# Tuning a minibinder against a DUF11 domain

The starting design is a 72-residue minibinder that lays a four-stranded sheet and a helix against a DUF11 domain-containing protein from Erythrobacteraceae. Every structure and outcome here is a computer prediction, with no lab measurement behind it.

Target: MFDHKFVIASMFAASVAFSTPSFAQTTVELQGDVKVVRIVEEAGKRVETYAEPTQVVPGDRLKFTTSYRNGTSELVENFVITNPLPKAVLLTDAGDFEVSVDGGETFGPLESRTVSLPEGGSRPAMLADVEQVRWTIASIAPGASGQVTYFASVR

Starting design: MLEFKERDRLYAQQEWDEPGSGISYKILYFINPEGRPSIRVEIYDDGELIPRAERELSPEEFRRLVKAARRR

The two are predicted to dock like this:
Amino acid sequence: MFDHKFVIASMFAASVAFSTPSFAQTTVELQGDVKVVRIVEEAGKRVETYAEPTQVVPGDRLKFTTSYRNGTSELVENFVITNPLPKAVLLTDAGDFEVSVDGGETFGPLESRTVSLPEGGSRPAMLADVEQVRWTIASIAPGASGQVTYFASVR
Amino acid sequence: MLEFKERDRLYAQQEWDEPGSGISYKILYFINPEGRPSIRVEIYDDGELIPRAERELSPEEFRRLVKAARRR
């Protein structure tokens, strides 16, 4: 029997370093991370903090981060990152990314997406319909790094 | 950009597992829907795709990498 906290942790490999062949400097290095968002009160103010997701429950908000680094000697242009959402989470926030609600067949702004209804017809897509998110990074200089982020809640 | 199997023309791929872990990856060399040579990296954790990334390659780079990948 899986605990919700272990299901989330097991579905996302947070820190993956590629072991590439010597001359296979053909792509950008990727590293994934997930944190749980906690709101704490400090001096009468609500402050967001980020903790390891060792004990998460339904409704907890998670921050998913994909970090990248251009380890090649060439400028990288139009670098596309696509993250499928783990099945155990729902997207909670809009962001500067495109989405898919159709199994990755198409991507676009959430506002332009529709979901087919079982009885026929369609409805506008909502955050909870999003299955994958996608970023296009215009350029990454040699040796440069960056990150992209989305937020989701545990089902 | 669509999933590889629909609009892309696959020319070569390389696959392998990280020893002693559930992490594996694929490198795919293909022509994208705009007709431009491209490379995609897919990362899997216990057979489940987690992230993927892709970019375009120059024709010379593509030809060289495809030839190398096909000899594996």

The binder's fourth strand pairs with a target strand, with backbone hydrogen bonds from binder R52 to target T82 and binder E54 to target V80. Nearby, binder R55 hydrogen-bonds to the backbone of target T26 and rests against V76. Binder V41, I43 and L65 cover target T27, L30 and T26, respectively.

All mutations are in the binder. Each design is built from, and compared with, the best so far: the parent sequence.

## 1. E6D and I23V

Does this variant improve binding? No, the prediction is a regression, with no reliable pose. Binder E6 sits in a loop without steady target contact, while I23, on the second strand, lies against target V16. The shorter valine may weaken that contact, but neither mutation is tested alone.

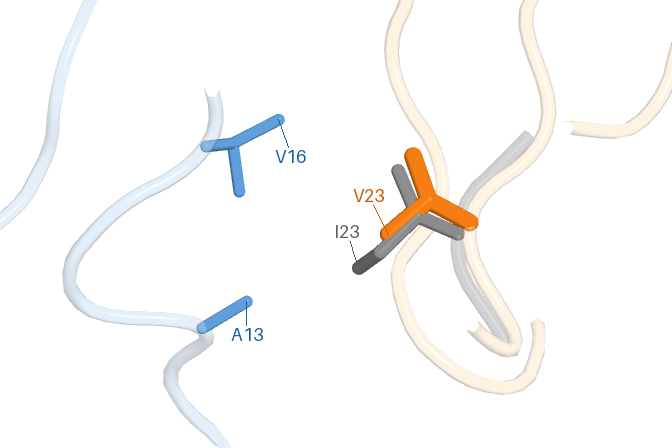
I23V overlaid on the parent's pose near target A13 and V16, with the old side chain gray, the new one orange and target residues blue. These views use one predicted model apiece and draw its polar contacts as dashes; only those that persist from model to model count as bonds in the text.

## 2. Q14V and I39Q

Is this pair favourable or unfavourable for binding? Strongly favourable, by prediction. On the first strand, V14 packs against target F23, where glutamine had no steady contact. On the third, Q39 hydrogen-bonds to the backbone of target T26, which isoleucine only grazed.

Both make chemical sense: a hydrocarbon meets an aromatic ring, and an amide meets a polar backbone. The pose shifts, costing binder Y25 its bond to target S19 and binder I43 its contact with F18. This becomes the parent sequence.

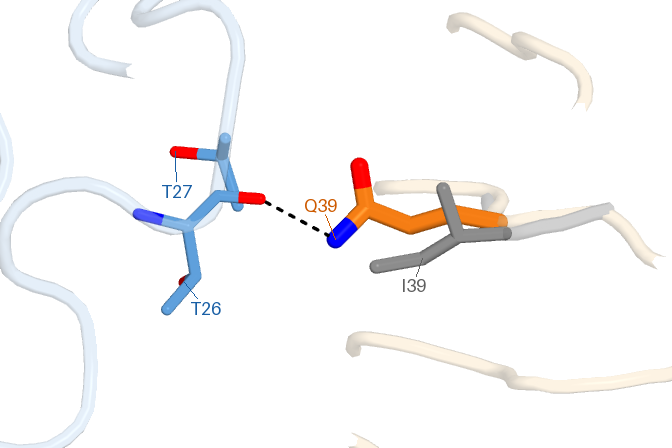
I39Q beside target T26 and T27.

## 3. G20D, I27L and R52I

How do these mutations affect binding? It is predicted to suffer badly. Loop position 20 still makes no steady contact, and L27 still meets target F23. I52 keeps the backbone bond to target T82 but gives up arginine's packing there and its hydrogen bond to Q132. The pose moves, and binder A53 leaves target I81. These losses may outweigh removing a positive charge near target R134.

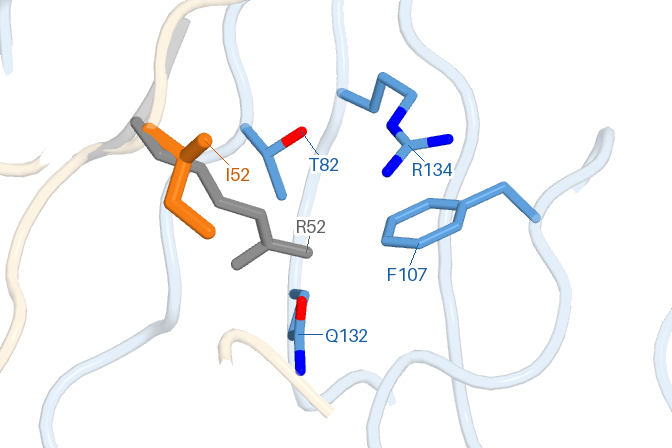
R52I among target T82, F107, Q132 and R134.

## 4. S21T, Q39I, I50L and R52E

Should this count as a gain of binding? No, it is a large predicted loss, and the binder finds no convincing placement. Isoleucine at 39 cannot make glutamine's side-chain bond to target T26, a plausible cause. Glutamate at 52 might be expected to suit target R134, but it does not rescue the design. Binder S21 and I50 had little or no contact.

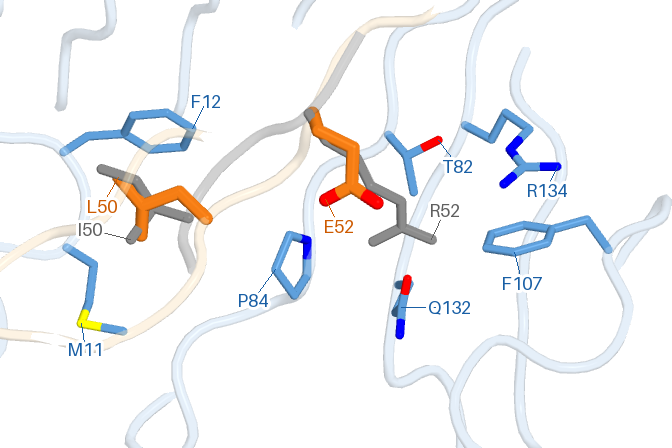
R52E and I50L overlaid on the parent's pose near target T82, P84, Q132 and R134.

## 5. G20F, D45E, A53M and R55D

Is this variant an improvement? No, it is a steep predicted regression with no dependable pose. Aspartate lacks the reach and donor groups that binder R55 offers target T26. Methionine may also crowd the spot where binder A53 meets target F79 and I81. Binder G20 and D45 were peripheral.

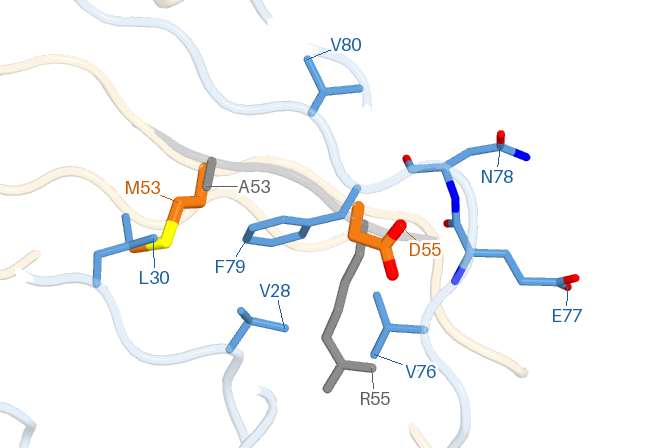
R55D and A53M overlaid on the parent's pose near target L30, V76, F79 and V80.

## 6. K5H, E18L, I23Y and A53M

Are these mutations favourable? They are computed to be very unfavourable, leaving the pose unresolved. Binder K5 only brushed target E105, and binder E18 and I23 had no steady partners. That casts suspicion on the extra bulk at 53, in the pairing strand, though the other mutations could affect the binder's fold.

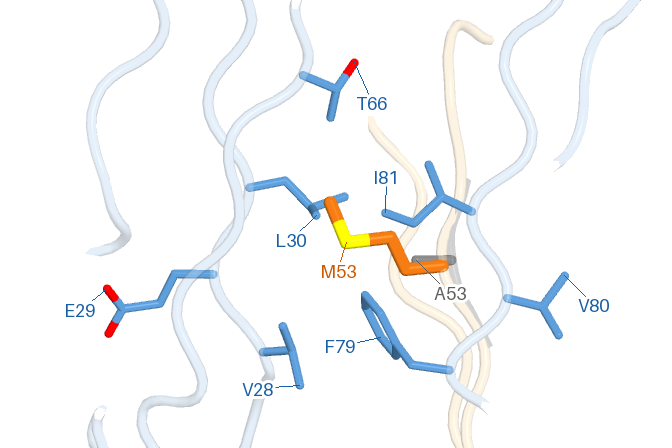
A53M overlaid on the parent's pose near target L30, F79, V80 and I81.

## 7. V41F and I50K

What does this pair do to binding? Predicted binding suffers. The larger F41, on the third strand, trades target T27 for L30, while K50 stays at the fringe. Binder Q39 gains packing and a hydrogen bond with target T27, and binder P51 settles against N83. The contacts do not readily explain the decline.

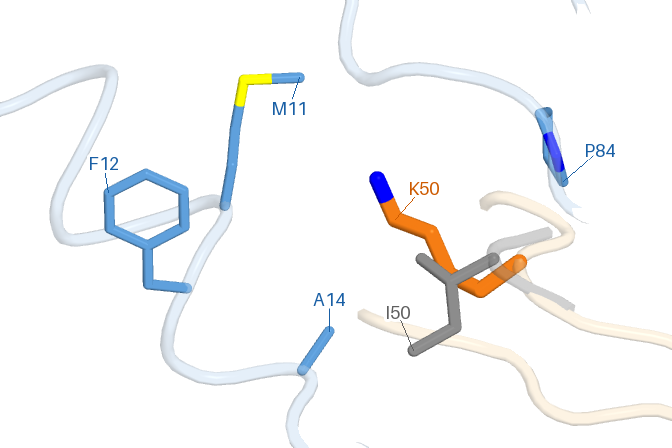
I50K near target M11, F12, A14 and P84.

## 8. W16V, E18V, R52Q and R55S

Does this design gain binding? No, it is predicted to lose a great deal, and no clear pose emerges. Binder W16 covered target F18 and F23, R52 reached Q132, and R55 reached T26 and V76; only E18 lacked a steady contact. Shortening all those side chains together may remove too much support.

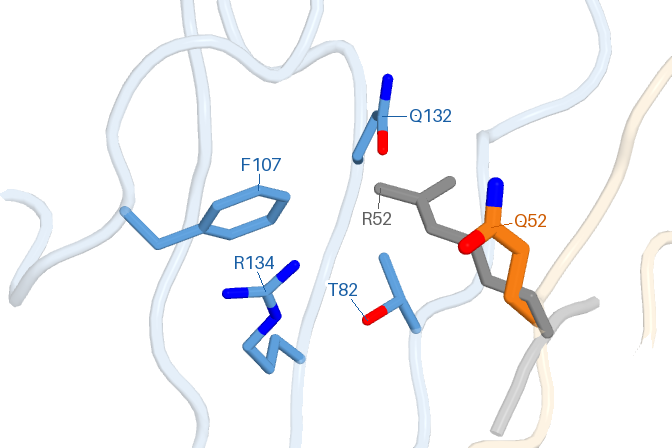
R52Q overlaid on the parent's pose near target T82, F107, Q132 and R134.

## 9. Q39T, I50N and R55W

Does this combination improve on the parent sequence? No, the model shows a major regression and cannot place the binder with confidence. Binder I50 was marginal, but Q39 and R55 both bonded to the backbone of target T26. Threonine is probably too short to substitute, and tryptophan too rigid.

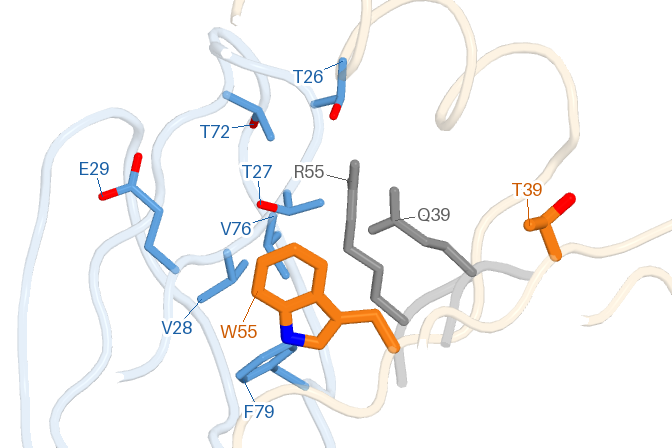
R55W and Q39T overlaid on the parent's pose near target T26, T27, V76 and F79.

## 10. W16V, Y29L, E54L and R55L

Is this set favourable or unfavourable? Sharply unfavourable in the prediction, with no settled pose. Leucine cannot reproduce binder R55's hydrogen bond, and valine offers less surface than W16 did to target F18 and F23. Binder Y29 only skimmed target T26. Binder E54 bonded to target V80 through its backbone, so the effect of its side chain is unclear.

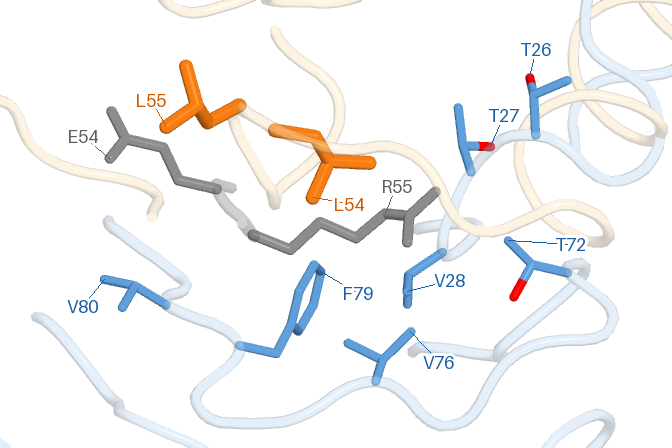
R55L and E54L overlaid on the parent's pose near target T26, V76, F79 and V80.

## 11. W16I, P51A and E61R

How does binding respond? It is predicted to improve. On the binder's helix, E61 sat near the like-charged target E74; R61 packs against it and forms a salt bridge. Turning repulsion into attraction is an appealing explanation, though it is not isolated. I16 keeps target F23 but lets go of F18, and position 51 remains in light contact.

As the pose shifts, binder L49 gains target P84, while binder R52 loses Q132 and A53 loses I81. This is the new parent sequence.

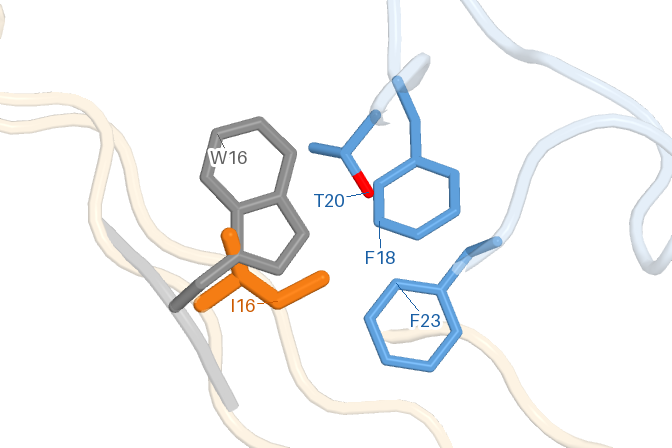
W16I beside target F18, T20 and F23.

## 12. F4M, K5P, R52T and A53G

Is this a gain-of-binding variant? Yes, it gains predicted binding. Loop positions 4 and 5 make no steady contact before or after. T52 packs less than arginine but preserves the backbone bond to target T82, and G53 only brushes F79, where alanine packed. Binder Q39 now also leans on target T27.

Threonine suits strands and removes the charge near target R134, but isoleucine did likewise in design 3, so that is at most a partial explanation. All four mutations carry forward.

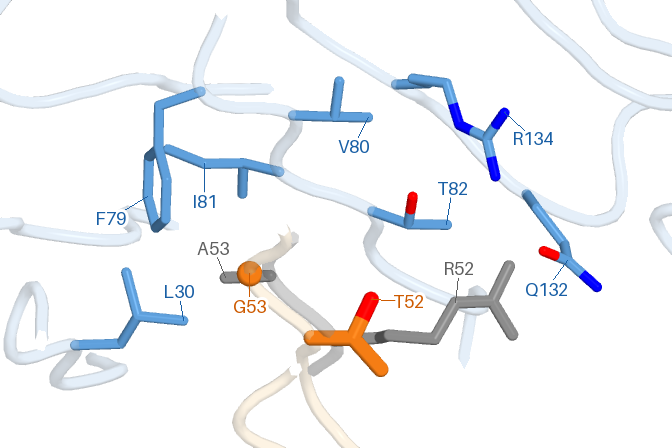
R52T and A53G near target F79, V80, T82 and R134.

## 13. I16A, Y29M, T52N and R72Q

Does this variant bind better? No, it is predicted to be neither better nor worse. A16 and Q72 give up packing on target F23, M29 loses a faint touch on T26, and binder Q39 stops packing on T27. N52 retains the backbone bond to target T82. The lost contacts appear dispensable here, and the parent sequence stands.

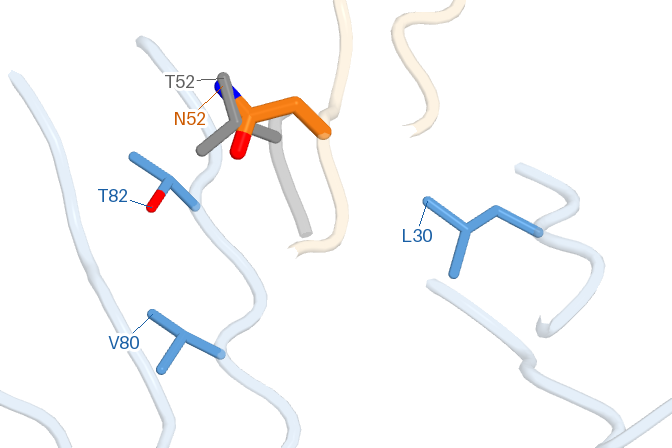
T52N near target L30, V80 and T82.

## 14. I16W, Q39A, I50E and T52S

Are these changes favourable for binding? The prediction is unfavourable. A39 loses its hold on target T26 and T27, and W16 meets target V7 instead of F23. S52 keeps the strand pairing, and E50 stays marginal. In the shifted pose, binder I27 leaves target F23 and binder V41 moves from T27 to L30. Losing the glutamine may have loosened this whole patch.

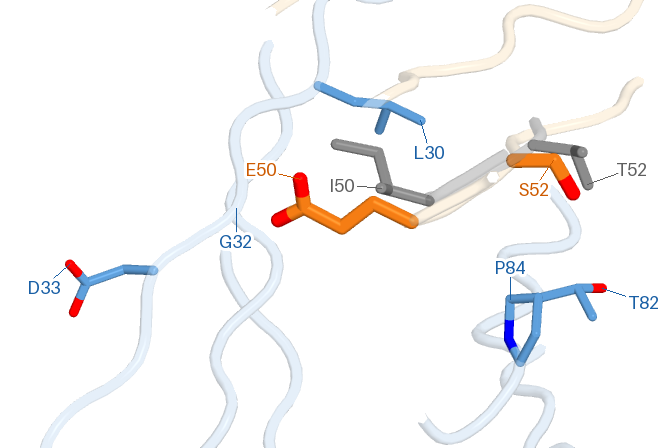
T52S and I50E near target L30, D33, T82 and P84.

## 15. E6P, I31L and I50Q

What is the effect on binding? Predicted binding is essentially unaltered, although the pose shifts. Binder positions 6 and 31 have no steady target contact either way, and Q50 skims target T82, N83 and P84 as isoleucine did. The parent sequence is kept.

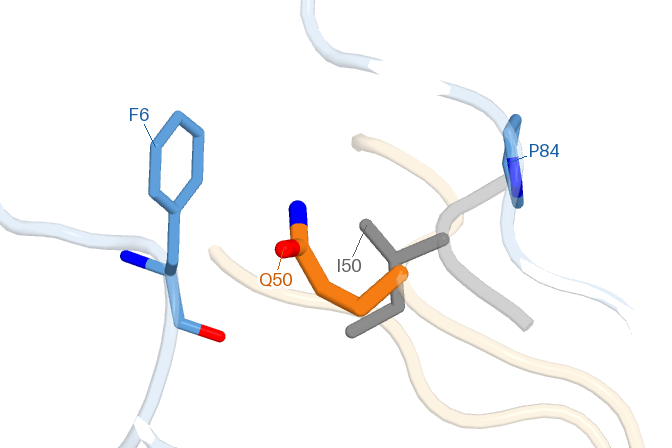
I50Q near target F6 and P84.

## 16. I16M, Q39N, L49I and E54M

Should we call this a gain? No, predicted binding falls steeply, with no trustworthy pose. Asparagine keeps binder Q39's amide but may fall short of target T26. The other mutations alter residues that met target F23, P84 and V80, so the cause remains uncertain.

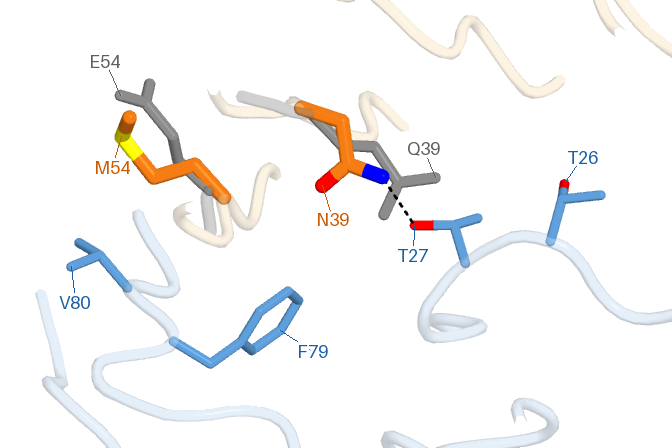
E54M and Q39N near target T26, T27, F79 and V80.

## 17. Q39T, V41S and T52W

Does this design represent an improvement? No, it is a predicted regression. W52 keeps its backbone bond and adds packing on target T82 and P84. However, T39 loses target T26 and T27, and S41 barely reaches T27. The pose shifts, and binder L49, R55 and R72 lose their links to target P84, T26 and F23, respectively. The added bulk apparently cannot compensate.

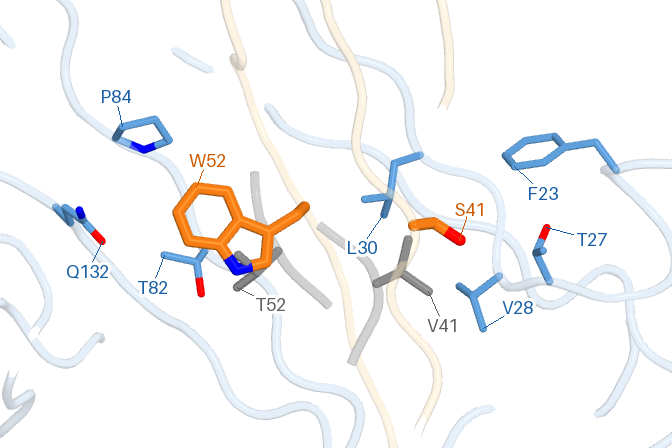
T52W and V41S near target T27, L30, T82 and P84.

## 18. I43L, L49H and R72L

Is this trio favourable or unfavourable? Neither; it looks neutral in the model. L43 keeps target L30 and adds Q31, H49 still rests on P84, and L72 loses F23. The pose shifts, but the exchanges seem to balance, and the parent sequence stays.

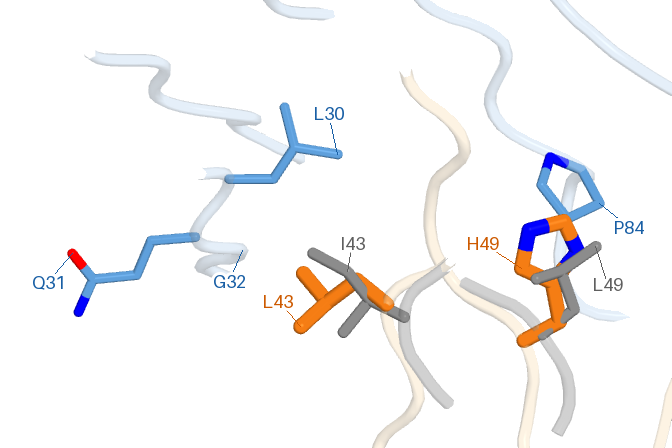
I43L and L49H near target L30, Q31, G32 and P84.

## What this target wants

The best is design 12, which combines the mutations from designs 2, 11 and 12. It has a confidently modelled interface and is predicted to bind far better than the start.

Final design: MLEMPERDRLYAQVEIDEPGSGISYKILYFINPEGRPSQRVEIYDDGELIATGERELSPERFRRLVKAARRR

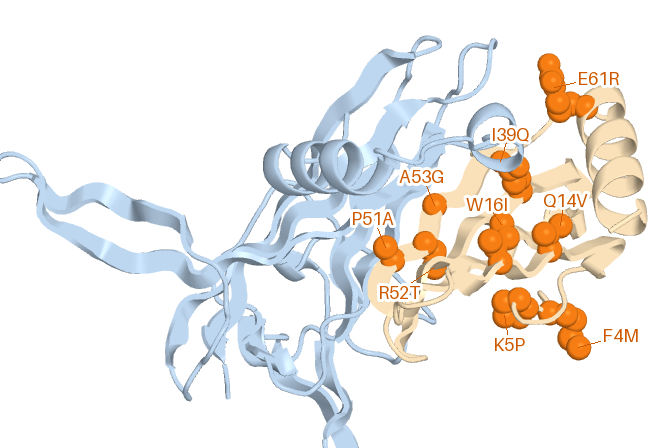
The final complex, with the target pale blue, the binder pale orange and side chains that differ from the start as orange spheres.

The predictions favor a binder strand paired with target V80 and T82 through positions 54 and 52. The best design uses threonine at 52 and glycine at 53, and asparagine at 52 appears tolerated. They also favor long polar side chains reaching the backbone of target T26, namely Q39 and R55, and a positive residue at 61 facing target E74.

Around these bonds, the favored surface is moderately sized and hydrophobic: binder V14, I16 and I27 on target F23, V41 on T27, I43 on L30, L49 on P84 and L65 on T26. Binder positions 16, 43, 49, 50 and 72 allow some variation.

Avoid replacing binder Q39 or R55, and be wary of methionine at 53, hydrophobic residues at 54, or a much larger or more polar residue at 41. Every design with such a change fares worse in the predictions, though always alongside other mutations.